How does a protein loop grip a surface where oily and charged side chains lie side by side? Covering a hydrophobic group releases ordered water, but covering a charge carries a cost unless a polar partner takes the water's place. This is the problem posed by the ribosomal silencing factor RsfS from an unclassified Elusimicrobiota bacterium, and the binder facing it is a 123-residue nanobody.

Target sequence: MENTTKKIAPITLAKEAARLFWGKKGKKIVVLNVHKLTTIADYIVIGTVESSVQMATVYDFIAAHFKQKGCFQIERQQTKVEQSPNWRIMDYGSVIVNIMTQPTREFYSLEKIWHKARKLTFR

Starting nanobody: QVQLVETGGGLVQAGGSLRLSCVASGGVSSIYTVGWFRQAPGKERDFVAGINLRTGIIYYQDSVKGRFTISRDNAKNTVYLQMNSLKPEDTAVYYCKADILGPDPLYLLRDVWGRGTLVTVSS

Co-folded model of the target and the binder:
């Protein structure tokens, strides 16, 4: 019902999310191709924000952009990822966006888990 | 199923020391991070210290830096919190938390909490 959506290619969605993140002055933004490494997504976007205000701004900007294109976040069964002022996740199915503060990003070191993933250019 | 048990809490005078232990059992190879949290009466649960078991990265809340030390003993599946120079404001129930990663680590399938151990610091 709410998911009558026009399909956007996963790579396009990932690069657009990264550009929007960049446009709101996010730092250290990476796009990781995980298609060959996992079944849960094709691309992972990770970027850093410096405040809870910037966190909300980036989140809302990305969400509004994709809403206008008919793309909505999904909910997965058994996922209980805690949303916090230090780490928010936007799950578009084929693309998962991680918005993190720097200390949280360093602690979790997601890029080291995905060290085999190719990094894409998005600008 | 991962289970966590905290031990080592008790009553101690200001300036004293305690060592807390977080013993993990069940699926311990799936544990990605271990963190210590504390909750004083009427307060929200606060992060204290954490260790990323894959990378060795350690992070401390500023208020405990230099006084508390997190460490691990992989042979015993135990993470320790050495608490030195204790102050009355350190009085709280201390909880151990594990973040569990499956084959798809961008989705933390669940966090697991211990029951907590009470630390009381008298003046």
């Amino acid at each position: 019902m709410e998911n009558t959506t026009k399909k956007i290619a996963p790579i396009t969605l990932a690069k657009e999310a990264a550009r929007l993140f960049w446009g709101k002055k996010g730092k250290k933004i990476v796009v990781l191709n995980v298609h060959k490494l996992t079944t849960i997504a094709d691309y992972i976007v990770i970027g850093t924000v410096e405040s809870s205000v910037q966190m909300a701004t980036v989140y809302d900007f990305i969400a509004a952009h994709f809403k206008q294109k008919g793309c909505f976040q999904i909910e997965r069964q058994q996922t209980k990822v805690e949303q916090s002022p230090n780490w928010r996740i936007m799950d578009y199915g084929s693309v998962i966006v991680n918005i993190m503060t720097q200390p949280t990003r360093e602690f979790y070191s997601l890029e080291k888990i995905w060290h085999k993933a190719r990094k894409l250019t998005f600008r | 199923q991962v289970q966590l048990v905290e031990t080592g809490g008790g009553l101690v005078q200001a300036g004293g020391s305690l060592r807390l232990s977080c013993v993990a059992s069940g699926g311990v190879s799936s544990i990605y991070t271990v963190g210590w949290f504390r909750q004083a009466p009427g307060k929200e649960r606060d992060f204290v210290a954490g260790i990323n078991l894959r990378t060795g990265i350690i992070y401390y809340q500023d208020s405990v830096k230099g006084r508390f030390t997190i460490s691990r003993d992989n042979a015993k599946n135990t993470v320790y919190l050495q608490m030195n120079s204790l102050k009355p404001e350190d009085t709280a129930v201390y909880y151990c938390k594990a973040d569990i990663l499956g084959p798809d680590p961008l989705y933390l399938l669940r966090d697991v909490w211990g029951r907590g151990t009470l630390v009381t610091v008298s003046s």

Every structure and outcome here is a computational prediction, and none has been checked by experiment. Numbering runs sequentially along each chain, without an antibody scheme. Substitutions are always in the nanobody, and each variant is compared with the current lead.

Q: The starting nanobody cannot be placed reliably on RsfS, so L109 in CDR3 has no known partners. What does L109F do?

A: Predicted affinity is higher, and this variant becomes the current lead. The phenylalanine settles against the target's W87, Y108 and L110. A broad, flat ring probably fills this largely aromatic patch better than leucine can.

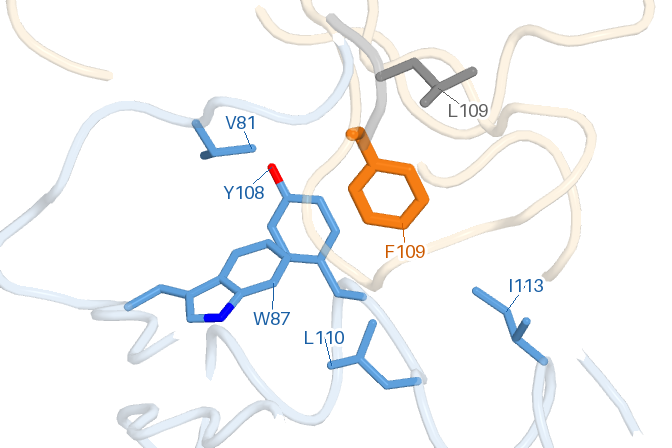
L109F near target W87, Y108 and L110, with the designs superimposed, the old side chain gray, the new one orange and target residues blue. The close-ups each come from a single predicted structure, whose polar contacts are dashed; the text follows the consensus of the predictions, so the two can differ.

Q: The nanobody's Y107, also in CDR3, has no consistent partner on the target. What follows from Y107H?

A: Predicted affinity is essentially unchanged, so tyrosine stays. The histidine grazes the target's R76, and the nanobody's P105 gains contact with target T38, I40 and I44. Evidently, additional contacts need not add up to an advantage.

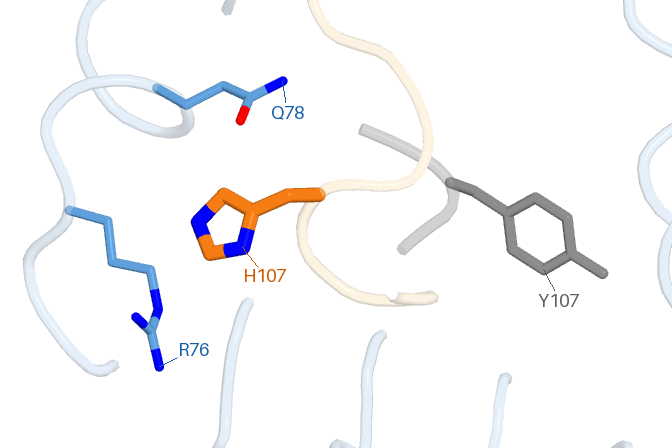
Y107H near target R76 and Q78, with the designs superimposed.

Q: In CDR2, I51 brushes the target's F107. In CDR3, L106 rests against target I40 and I96, and R110 just reaches target Q78. How do I51S, L106P and R110L fare together?

A: They lower predicted affinity and are dropped. The nanobody no longer has a dependable position on the target. Proline may force an awkward bend in CDR3, but the other two substitutions could equally be responsible.

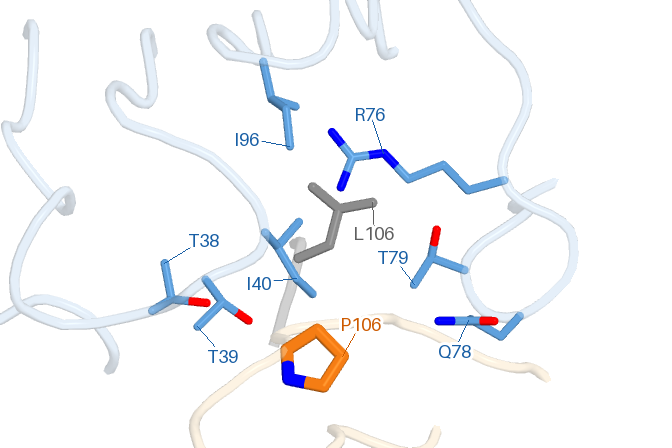
L106P near target I40, R76 and I96, with the designs superimposed.

Q: Suppose L106, lying against those same target isoleucines, changes through L106S, while the unengaged Y107 changes through Y107N. What happens?

A: Predicted affinity rises, and both substitutions enter the current lead. S106 hydrogen-bonds to the target's D91, lies against D91 and I96, and uses its backbone to bond with target R76. The nanobody's P105 picks up target I40, while N107 finds no regular partner.

A small hydroxyl can plausibly satisfy the charged edge of this patch, which leucine cannot. The contacts point to serine, although the pair is not tested separately.

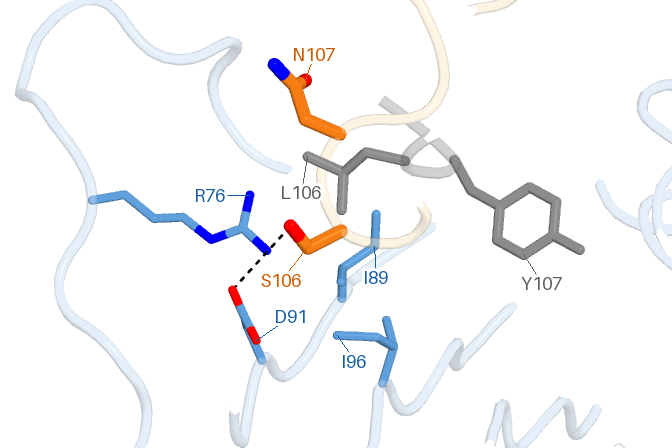
L106S and Y107N near target R76, D91 and I96, with the designs superimposed.

Q: In CDR2, I51 lightly touches the target's F107 and N52 hydrogen-bonds to that residue's backbone. In CDR3, D99 bonds to and lies against target Y108. What comes of I51V, N52D and D99S?

A: Predicted affinity is much lower, no reliable binding position emerges, and the set is discarded. Aspartate lacks the amide hydrogens that asparagine can offer a backbone carbonyl, and serine may be too short to reach Y108. Either could matter, and a contribution from valine cannot be excluded.

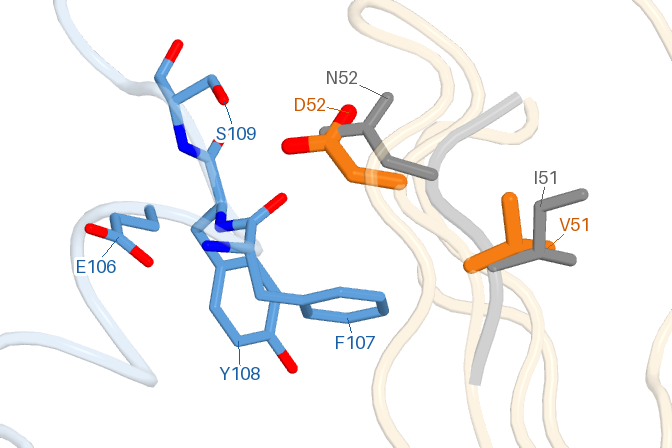
N52D and I51V near target E106, F107, Y108 and S109, with the designs superimposed.

Q: I57 in CDR2 leans on the target's F107, while the nanobody's P103 in CDR3 skims target T38 and I40. What is the effect of I57F with P103G?

A: This pair has lower predicted affinity and is not kept. F57 touches both E106 and F107 on the target, and the nanobody's F109 gains target I113. However, G103 makes no lasting contact, and S106 loses both its backbone bond to target R76 and its contact with I96. Exchanging rigid proline for flexible glycine may loosen CDR3.

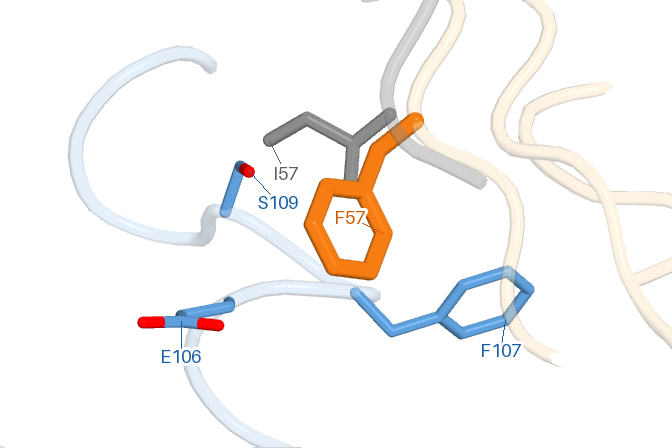
I57F near target E106, F107 and S109.

Q: Within CDR2, R54 and I58 have no regular partners, and Y59 sits against the target's own P103. Where do R54E, I58T and Y59E take the design?

A: To higher predicted affinity, so all three are carried forward. E54 lies against the target's K112, E59 meets target F107, and T58 remains unengaged. In CDR3, L101 gains contact with target I113. Replacing a positive charge with a negative one near a lysine should be favorable, but no salt bridge appears and the credit belongs to the group.

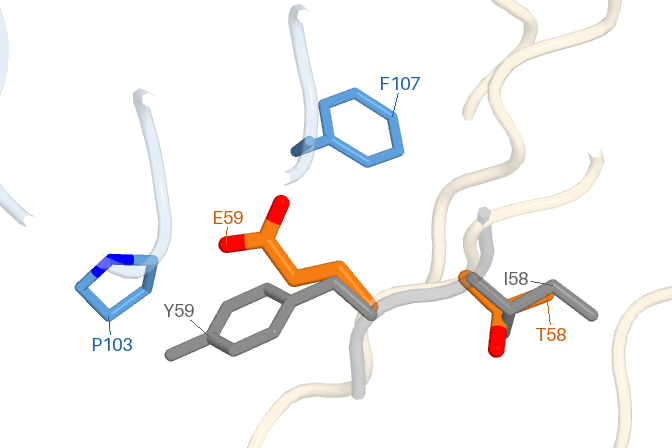
Y59E and I58T near target P103 and F107.

Q: The nanobody's N52 bonds to the backbone of target F107, and its F109 nestles against target W87 and Y108. What about N52K with F109M?

A: Predicted affinity falls sharply, and the current lead stands. The variant cannot be positioned with any certainty. Lysine is probably too long to reproduce the backbone bond, and methionine offers no ring to the aromatic patch, though their separate effects are unknown.

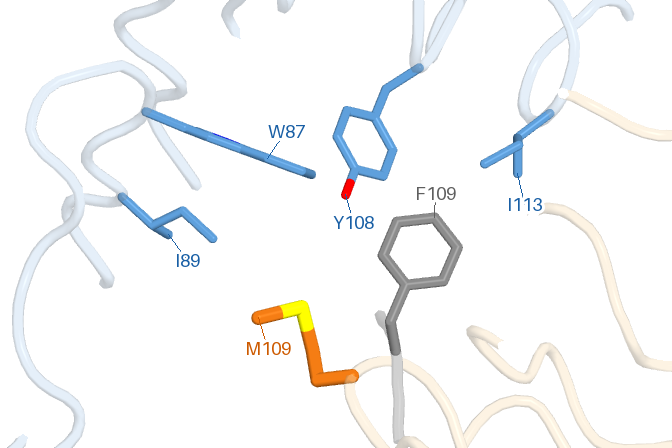
F109M near target W87, I89, Y108 and I113, with the designs superimposed.

Q: In CDR2, G50 grazes the target's F107 and I57 lies against it. In CDR3, P105 sits among target I40, I44 and W114. How does the combination of G50D, I57G and P105K behave?

A: Its predicted affinity is far lower, with no dependable arrangement of the complex, and it is set aside. Each substitution offers a possible explanation: aspartate adds charge and bulk beside an aromatic ring, glycine removes a contact with that ring, and lysine brings charge into an oily hollow.

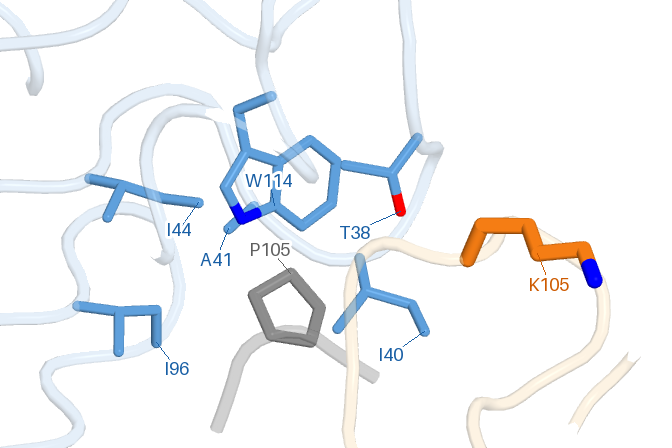
P105K near target I40, I44, I96 and W114, with the designs superimposed.

Q: I57 still rests against the target's F107. What does I57F do by itself?

A: It leaves predicted affinity about level, and isoleucine is retained. The ring again touches target E106 and F107, without apparent benefit. This suggests that P103G drove the earlier decline, although the current lead has changed in between.

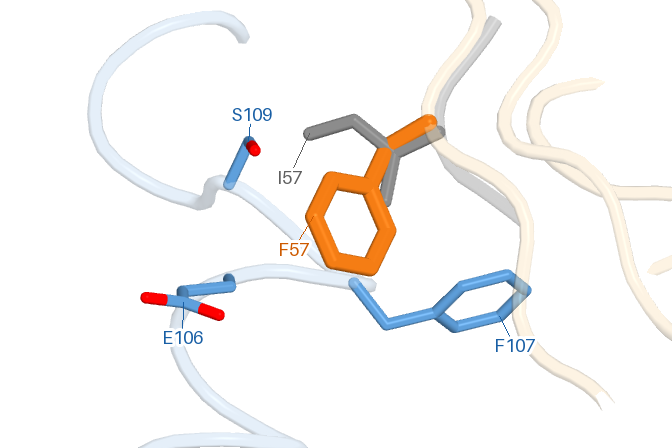
I57F near target E106, F107 and S109.

Q: E54 in CDR2 lies alongside the target's K112. E54D keeps the charge and removes one methylene group. What is the result?

A: Predicted affinity is much lower, so glutamate stays. D54 actually forms a salt bridge with K112, but over in CDR3, S106 loses its hydrogen bond and contact with target D91. The shorter side chain may shift the whole nanobody as it engages the lysine. The contacts do not fully account for so large a drop.

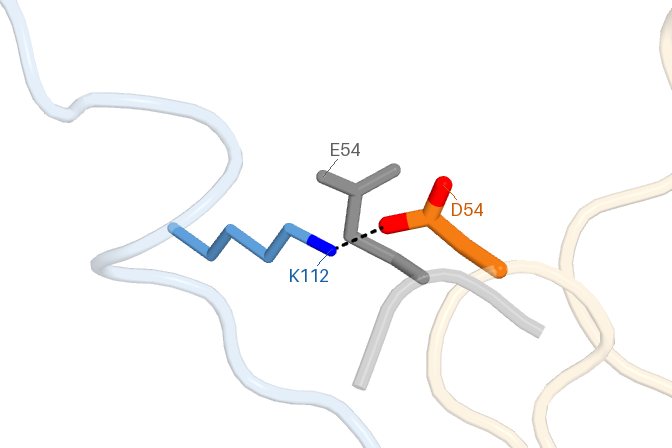
E54D near target K112.

Q: D99 in CDR3 hydrogen-bonds to the target's Y108. D99E keeps the charge and adds one methylene group. How does it compare?

A: Predicted affinity is higher, and the current lead takes on E99. Glutamate preserves the hydrogen bond and also rests against the tyrosine. Its extra length probably lets it cover some of the ring while keeping the carboxylate within bonding distance.

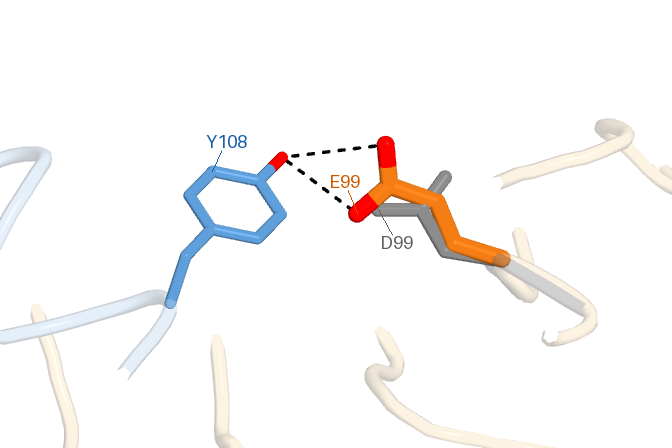
D99E near target Y108.

Q: Y32 in CDR1 bonds to the backbone of target Y108 and S109 and touches Y108 and I113. In CDR3, P105 contacts target I40, I44, I96 and W114, while F109 contacts target W87 and Y108. What do Y32I, P105A and F109L produce?

A: Predicted affinity drops steeply, the nanobody has no well-defined placement, and none of the three is kept. The side chains remain nonpolar, but Y32I removes a ring and its hydroxyl, P105A fills less space, and F109L undoes an earlier gain. Hydrophobicity without the matching shape seems insufficient.

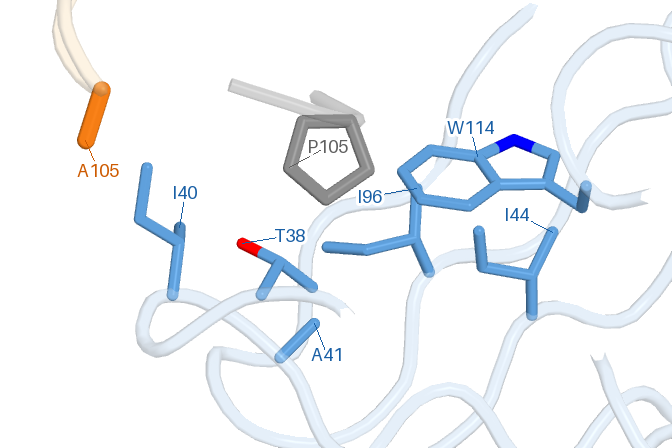
P105A near target I40, I44, I96 and W114, with the designs superimposed.

Q: V28 in CDR1, G56 in CDR2 and I100 in CDR3 all lack consistent target contacts. What happens with V28T, G56S and I100V?

A: Predicted affinity hardly moves, and the current lead is retained. None of the new residues engages RsfS, which probably explains the tolerance. Elsewhere, S106 gains a backbone bond to target R76, and Y32 loses its close fit against target Y108.

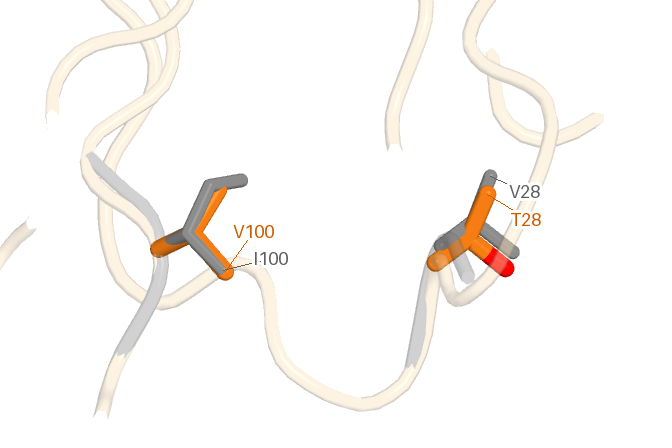
V28T and I100V, with no target residue close enough to be drawn.

Q: Now V28T, at that unengaged CDR1 position, is paired with I57T, where isoleucine touches the target's F107. How does this variant do?

A: Its predicted affinity is about the same, and it is not adopted. T28 stays clear of the target, and T57 maintains contact with F107, presumably because threonine is branched like isoleucine. Target R76 loses its salt bridge with the nanobody's D104 and its hydrogen bond with S106, at no evident net cost.

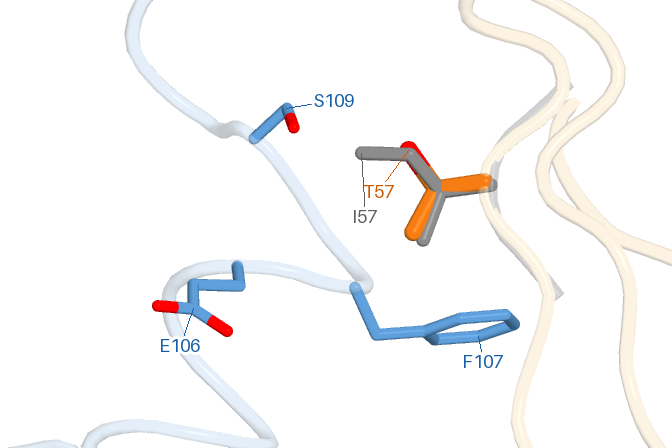
I57T near target E106, F107 and S109.

Q: And if I57T, beside the target's F107, is instead combined with G56S at the unengaged position next door?

A: There is no appreciable change in predicted affinity, so the current lead remains. S56 finds no partner, and T57 again lies against F107. Isoleucine, phenylalanine and threonine all appear to supply enough surface here.

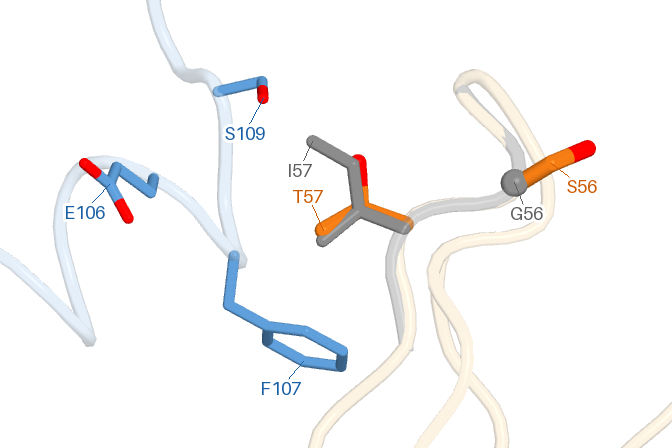
I57T and G56S near target E106, F107 and S109.

The best design overall carries R54E, I58T, Y59E, D99E, L106S, Y107N and L109F. Its predicted affinity is far higher than that of the starting nanobody, and its modelled interface is well defined.

Final nanobody: QVQLVETGGGLVQAGGSLRLSCVASGGVSSIYTVGWFRQAPGKERDFVAGINLETGITEYQDSVKGRFTISRDNAKNTVYLQMNSLKPEDTAVYYCKAEILGPDPSNLFRDVWGRGTLVTVSS

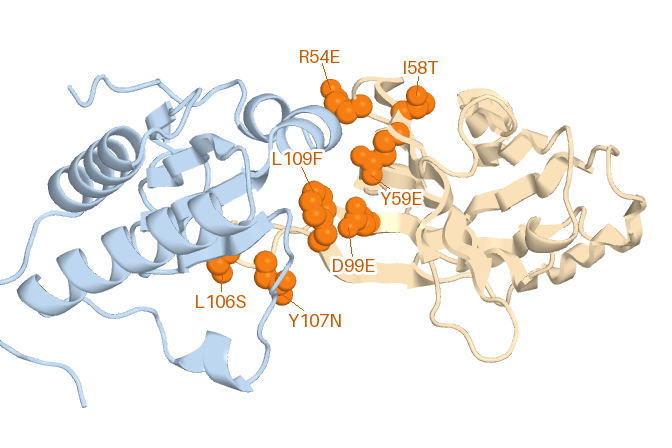
The whole final complex, with the target pale blue, the nanobody pale orange and the side chains that differ from the start as orange spheres.

What, then, does RsfS want from a binder? The predictions favor an aromatic ring at nanobody position 109 against target W87 and Y108, and glutamate at 99 to bond with and cover Y108. They favor a compact proline at 105 among target I40, I44, I96 and W114, next to a small polar serine at 106 that reaches target D91 and R76. The nanobody's Y32 and N52 supply hydrogen bonds to the backbone of target residues 107 to 109, while T33, I57 and E59 surround target F107. The support for P105, Y32 and N52 comes from contacts and grouped substitutions, so it is less direct.

The predictions argue against shortening E54, even to gain a salt bridge, and more tentatively against loosening CDR3 with glycine or putting charge at 50, 52 or 105. Positions 28, 56, 57 and 100 tolerate modest changes without benefit. Above all, the modelled site favors nonpolar groups of matching shape, bordered by polar side chains of just the length to reach their partners.